The surface that the binder covered on its target, a bacterial DUF4160 domain-containing protein, combined a helix bearing exposed hydrophobic side chains with neighboring strands and loops. Several glutamates lent negative charge to the site. The binder was a helical minibinder of 90 residues that met this surface with its first and third helices.

Target sequence: MPKLYEYFGLIVLFYSNEHEPIHVHGKYQGAESKAEIIIDNGEIADIHYFSLRGKRPMDSKKLKDFKIIVEYFAEEIVQSWIDYFVLHKPVATTKNTQKIRQV

Starting binder sequence: HSPAEEAEAKKERKMKGIRFLMRILNSVEDYFEEELANSSDRRKRRAYREILRKTRRLKRKVRAVKPGDQEASKQAWEEFFALIRFMMSQ

Predicted complex (target, then binder):
């Protein structure tokens, strides 16, 4: 299960290739969320966020961090998903040491 | 943004997505051309040729998508995910 991003203790990673739409998981200190990236009419149309059964949900502050990183890297996440699951290429972990500013 | 500016921005976002899809399809084609060139397994070679045929057909459709043609854009992306399912079933 490749880690894609590390962002101030938040880990963003892929778990499985069995699902469409493309999805990633965020983990922080035992809390977990899932993001599903929806592509519609040739663009990333929406990103849906879920808690997971049996996992503690992220608090609102950490969920906001997860949303920021997923939305900032959305196209890269799609490309990485293709690279890893379809093209069998390794993906590297990007460690972010600077805060991503929200506009 | 005025309604006219927003409509134009939406059209450009969709063409950005189509250009992104073309980049993905180019990567898929390159990968499977290399796999075909390096494989001697008859079953794998047959699968790779079928994947390449479908990929090239989809690239032609993607190249033909015109700005504002939302149905063509939608169908191109639907065909892409169908192609993904095909590749993963091989």
């Amino acid at each position: 299960m490749p880690k894609l991003y590390e962002y101030f203790g938040l880990i963003v990673l892929f778990y499985s290739n069995e699902h469409e739409p493309i999805h990633v998981h965020g983990k922080y200190q035992g809390a977990e969320s899932k993001a599903e990236i929806i592509i519609d009419n040739g663009e990333i149309a929406d990103i849906h966020y879920f808690s997971l059964r049996g996992k503690r949900p992220m608090d609102s502050k950490k969920l906001k961090d997860f949303k920021i990183i997923v939305e900032y890297f959305a196209e890269e996440i799609v490309q990485s998903w293709i690279d890893y699951f379809v093209l069998h290429k390794p993906v590297a972990t990007t460690k972010n040491t600077q805060k991503i500013r929200q506009v | 943004h005025s309604p006219a500016e927003e409509a134009e921005a939406k059209k450009e976002r969709k063409m950005k997505g189509i250009r992104f899809l073309m980049r993905i399809l180019n990567s898929v084609e390159d990968y499977f051309e290399e796999e075909l060139a390096n494989s001697s397994d008859r079953r794998k070679r047959r699968a790779y040729r079928e994947i390449l045929r479908k990929t090239r057909r989809l690239k032609r459709k993607v190249r033909a998508v015109k700005p504002g043609d939302q149905e063509a854009s939608k169908q191109a992306w639907e065909e892409f995910f169908a192609l993904i399912r095909f590749m993963m079933s091989q």

All structures and effects on binding described here were computed, and none was measured at the bench. Each mutant was built from and compared with the parent sequence, meaning the best design up to that point, and every change was made in the binder.

The double mutant K74S+I84V was computed to be neutral, so the parent sequence stayed. In helix 3, the binder's Lys74 had rested against target Asn41, and serine kept that contact while adding a hydrogen bond. Binder Ile84 had touched target Trp81 and Val86, whereas the shorter valine reached only Trp81, and binder Met88 picked up Val86. Small gains and losses may have canceled.

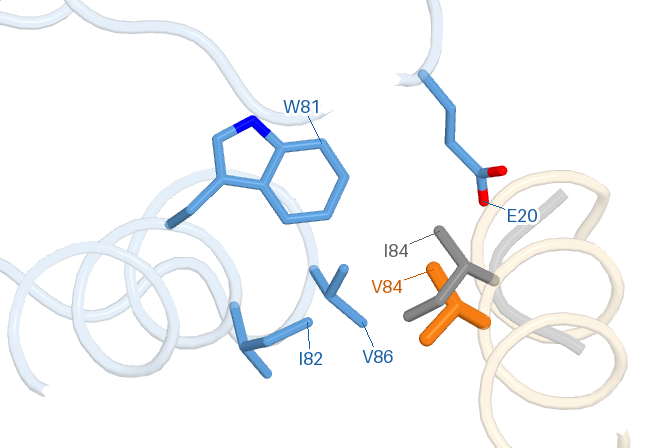
The I84V change, with the old side chain in gray, the new one in orange, and target Glu20, Trp81, Ile82 and Val86 in blue. These views use one predicted model apiece and draw its polar contacts as dashes; a bond that most other predictions lack is treated as absent in the text.

Y31T+F80Y was computed to be strongly unfavorable and was dropped. In the parent sequence, Tyr31 of helix 1 had leaned on target Leu87, and Phe80 of helix 3 on target Ile82. The mutant could not be placed reliably on the target, leaving no new contacts to interpret. Either shortening residue 31 or bringing a hydroxyl near a hydrophobic patch could have been costly, but the pair did not separate these possibilities.

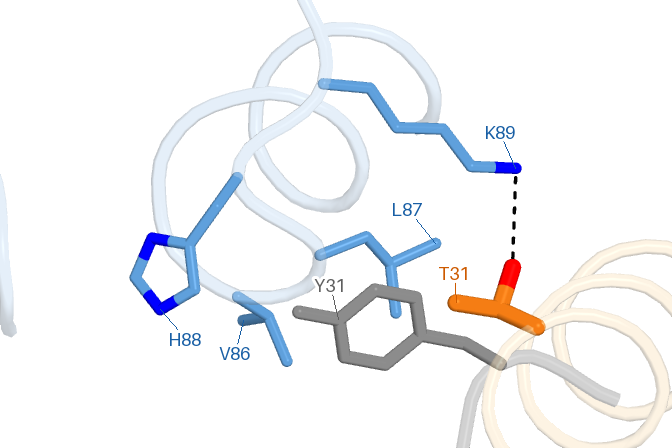
The Y31T change beside target Val86, Leu87, His88 and Lys89.

For K74H, the computed effect was negligible, and lysine was retained. Where the binder's lysine had lain against target Asn41, histidine formed a hydrogen bond to target Asp40 and a backbone hydrogen bond to Asn41. Polar groups must give up water to pair with each other, which may explain why the added bonds brought no advantage.

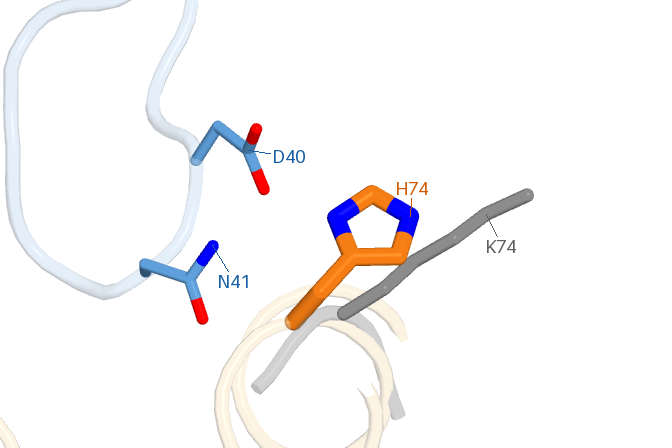
The K74H change with target Asp40 and Asn41.

F80A also came out as neutral in the computation and was not carried forward. The binder's Phe80 had contacted target Ile82, while alanine had no consistent partner. Elsewhere, binder Met88 gained contact with target Val86, and binder Lys74 a backbone hydrogen bond to target Asn41. The ring thus appeared dispensable, a reminder that a large residue can sit at an interface without being essential to it.

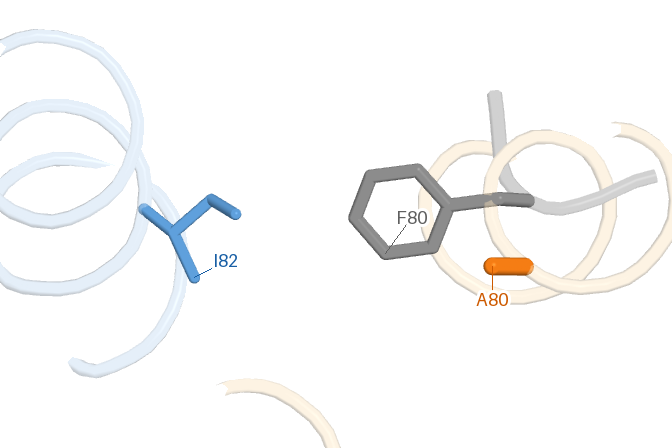
The F80A change next to target Ile82.

I24L was computed to be favorable, and this mutant became the parent sequence. In helix 1, isoleucine had touched target Ile82; leucine settled against target Gln79 instead, and binder Met88 gained contact with target Val86. Leucine is the same size as isoleucine but branches farther from the backbone and generally suits a helix better. Either its shape or that helical preference may have helped.

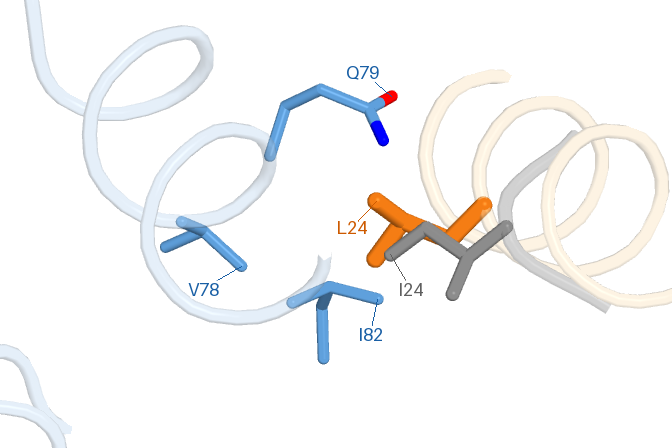
The I24L change with target Val78, Gln79 and Ile82.

On this new background, F20R was computed to be unfavorable and was set aside. The binder's Phe20 had nestled among target Ile44, Glu75 and Val78, but arginine touched only Glu75. The salt bridges from binder Arg13 to target Glu43 and from binder Arg23 to target Glu75 also disappeared. Despite the nearby acid, this position seemed to call for hydrophobic packing more than for positive charge.

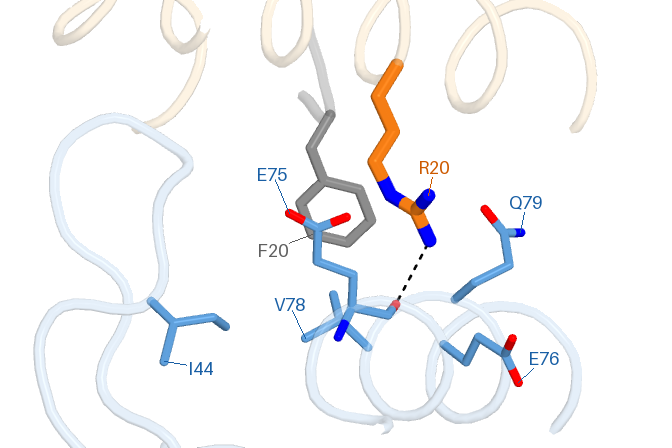
The F20R change among target Ile44, Glu75, Glu76, Val78 and Gln79.

The computed effect of K14N+L24S was unfavorable, and neither change was kept. Binder Lys14 had made a salt bridge with target Glu43 and a hydrogen bond to the backbone of target Asn41, a residue that the new asparagine only grazed. Serine at 24 lost leucine's contact with target Gln79 and just brushed target Leu87. The whole binder shifted, its Phe20 leaving target Glu75 and Val78 for Ile82. The cost could not be assigned to either change alone.

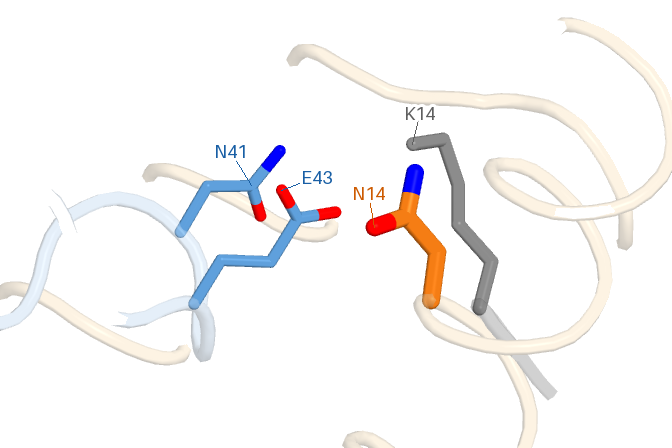
The K14N change near target Asn41 and Glu43, with the old binder superimposed on the new pose.

Y31H was computed to be strongly favorable and joined I24L in the parent sequence. The binder's Tyr31 had lain against target Leu87 and Lys89, with a hydrogen bond to the Leu87 backbone. Histidine kept both neighbors without that bond, and binder Leu24 now reached target Ile82 as well. A smaller polar ring may have let helix 1 seat more comfortably, although these modest differences did not account for so large a gain.

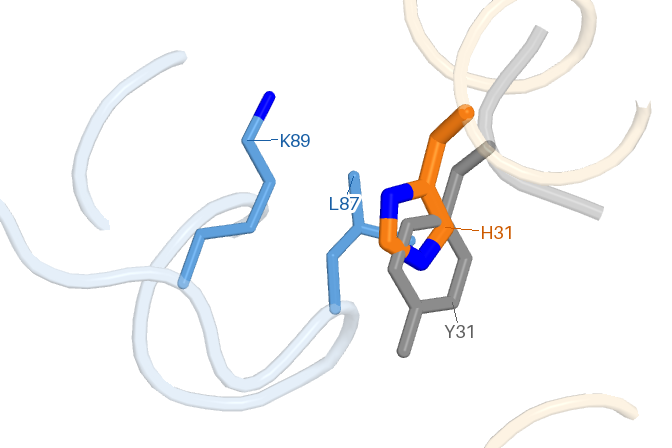
The Y31H change with target Leu87 and Lys89.

G17S made no appreciable computed difference, so glycine stayed. At this spot in helix 1, glycine had scarcely met target Gly42. Serine formed a hydrogen bond to that residue's backbone and touched target Glu43, while binder Lys14 lost its packing against target Asn41. There was evidently room for a small side chain, but no net reward for it.

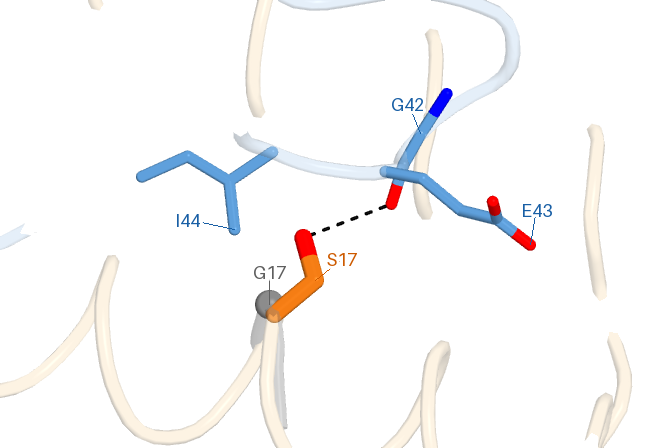
The G17S change alongside target Gly42, Glu43 and Ile44.

The mutant M88V was computed to be unfavorable and went no further. Near the end of helix 3, methionine had stretched to target Glu18 and Val86, whereas valine made only glancing contact with Val86. Binder Phe81 also lost touch with target Ile22. A long, flexible side chain probably spanned a gap that a short, branched one could not.

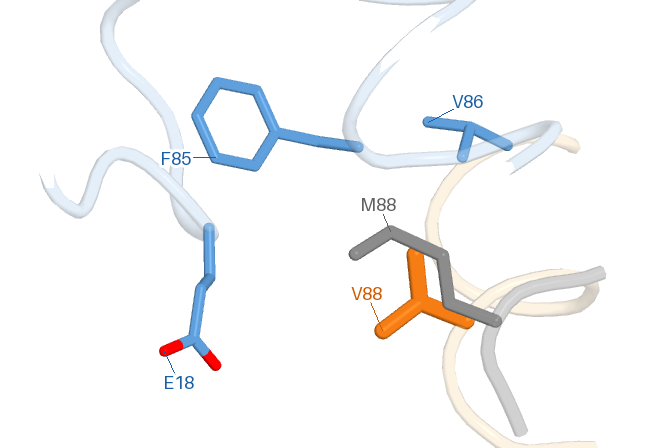
The M88V change with target Glu18, Phe85 and Val86.

With R23S the computed outcome was unfavorable, leaving the parent sequence as it was. Arg23 in the binder's first helix had formed a salt bridge with target Glu75. Serine, short and uncharged, merely skimmed target Gln79. Because no other contacts changed, the missing charge pair was the simplest explanation.

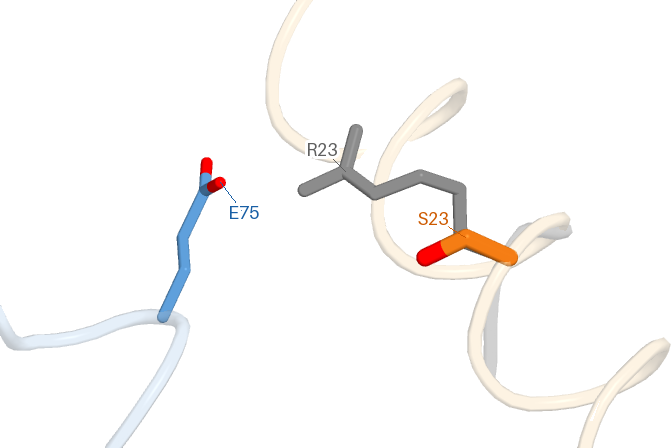
The R23S change and target Glu75.

L24Q was computed to be strongly unfavorable, and leucine remained. The binder's Leu24 had fitted against target Gln79 and Ile82, but glutamine held only Ile82. Losses spread along the binder: Arg23 gave up its salt bridge with target Glu75, Ser27 its hydrogen bond to target Gln79, and Phe32 its contact with target Leu87. A polar amide in this hydrophobic spot plausibly disturbed the way helix 1 lay on the target helix.

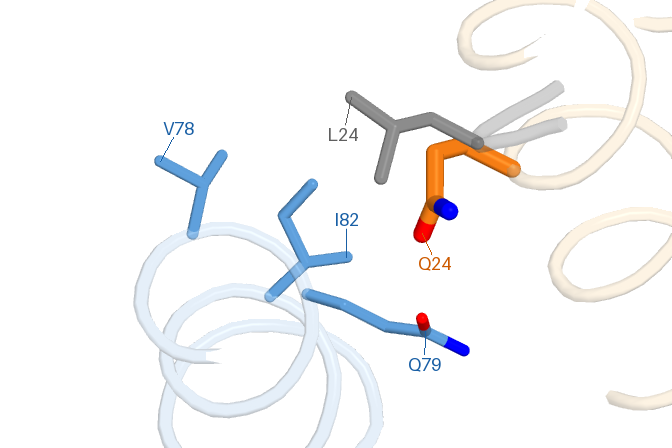
The L24Q change beside target Val78, Gln79 and Ile82.

For H31M, the computed effect was large and unfavorable, so histidine was retained. Methionine touched the same target residues, Leu87 and Lys89, though packing was lost between binder Leu24 and target Ile82 and between binder Lys14 and target Asn41. The local contacts did not explain the drop. Since both tyrosine and methionine fared far worse than histidine, its compact, polar ring may have offered a fit that hydrophobic bulk alone could not.

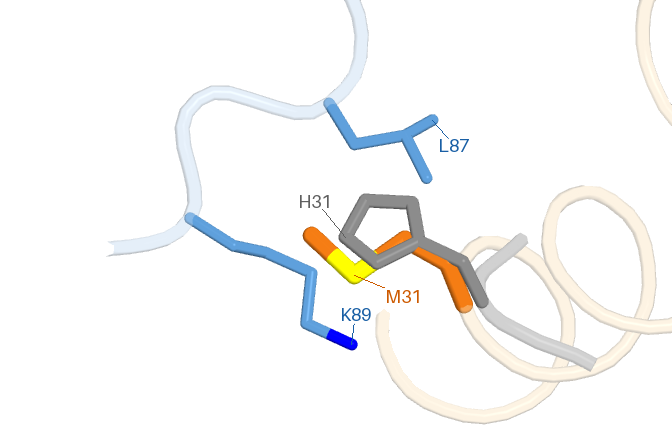
The H31M change next to target Leu87 and Lys89.

F81Y was computed to be unfavorable and was discarded. From helix 3, the binder's Phe81 had pressed against target Glu20, Ile22 and Ile39. Tyrosine lost Ile22 and kept only faint contact with the others, while binder Ile84 parted from target Ile82. The added hydroxyl may have been too bulky or too polar for the space beside these isoleucines.

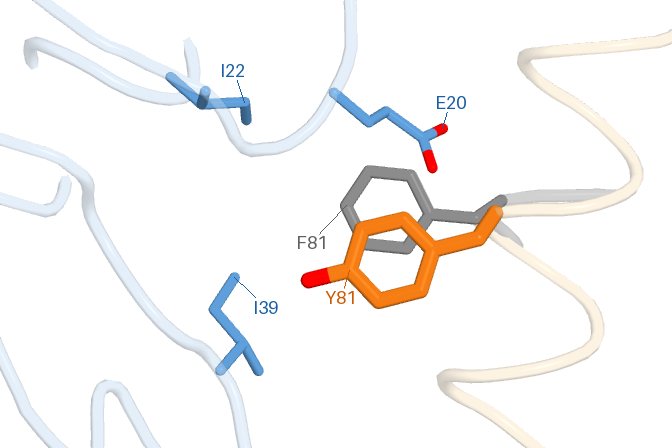
The F81Y change among target Glu20, Ile22 and Ile39.

K14L+F20L was computed to be favorable, and both changes entered the parent sequence. Leucine at 14 gave up lysine's polar bonds with target Asn41 and Glu43 and lay against target Gly42, while binder Lys10 took over the pairing with Glu43. Leucine at 20 preserved phenylalanine's contacts with target Glu75 and Val78. Binder Arg23 exchanged its salt bridge with target Glu75 for a hydrogen bond to target Gln79. Covering the glycine while keeping Glu43 paired may have helped, but neither change was tried alone, so the credit belonged to the pair.

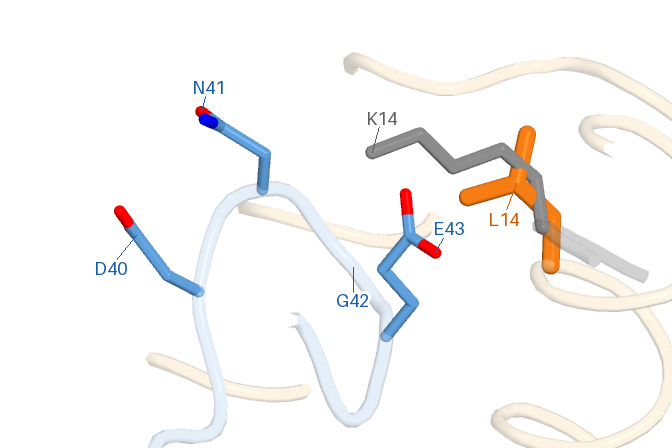
The K14L change with target Asp40, Asn41, Gly42 and Glu43.

The change L20Y was computed to be strongly unfavorable and was not adopted. The binder's Leu20 had sat against target Glu75 and Val78, whereas tyrosine only brushed these and Gln79. Farther along helix 1, Lys10 lost target Glu43 and Leu14 lost target Gly42. Phenylalanine had been accommodated here in earlier designs, so the hydroxyl, with its extra length and polarity, was a likelier cause than the ring itself.

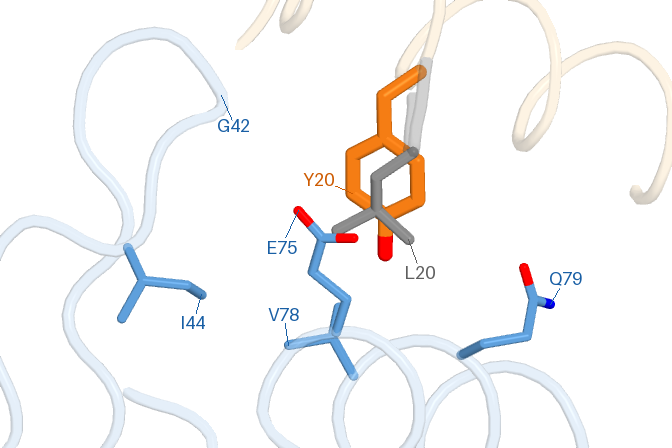
The L20Y change among target Gly42, Ile44, Glu75, Val78 and Gln79.

F81W had an unfavorable computed effect, and phenylalanine stayed. The binder's new tryptophan kept contact with target Ile22 and reached the target's own Trp81, but let go of target Glu20 and Ile39. Together with the tyrosine result, this suggested a space that matched phenylalanine and accepted larger side chains poorly.

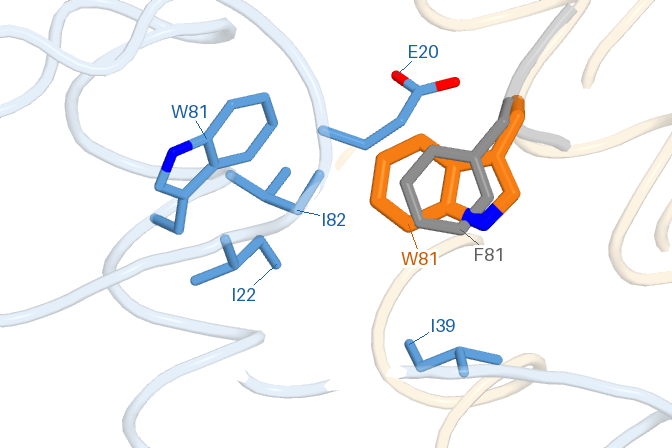
The F81W change with target Glu20, Ile22, Ile39, Trp81 and Ile82.

The best design overall carried K14L+F20L+I24L+Y31H, all in helix 1, and its binding was computed to be far more favorable than that of the starting design.

Final binder sequence: HSPAEEAEAKKERLMKGIRLLMRLLNSVEDHFEEELANSSDRRKRRAYREILRKTRRLKRKVRAVKPGDQEASKQAWEEFFALIRFMMSQ

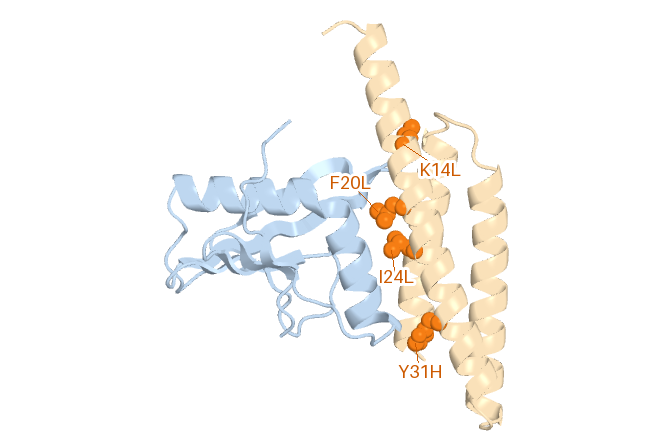
The whole final complex, with the target in pale blue, the binder in pale orange, and the side chains that differ from the start as orange spheres.

Taken together, the predictions favored a binder whose first helix offered nonpolar side chains of moderate size to the target helix: leucine at 24 against target Gln79 and Ile82, and leucine at 20 against target Glu75 and Val78, the latter supported only in combination with leucine at 14 over target Gly42. At binder position 31, beside target Leu87 and Lys89, they strongly preferred histidine to tyrosine or methionine. On helix 3, they favored phenylalanine at 81 against target Ile22 and Ile39, and the long reach of methionine at 88 toward target Glu18 and Val86. Arginine was preferred to serine at binder position 23, near target Glu75 and Gln79. The binder's Lys10, Arg13 and Arg85 paired with target glutamates, and its Trp77 covered target Ile39 and Gly42, although these positions were never varied.

The predictions disfavored polar or charged side chains at binder positions 20 and 24, rings larger than phenylalanine's at 81, and short replacements at 23 and 88. They were indifferent to removing the ring at 80 and to extra hydrogen bonds from 17 or 74. On this target they favored well-fitted hydrophobic packing, flanked by histidine at 31 and by basic residues facing the glutamates.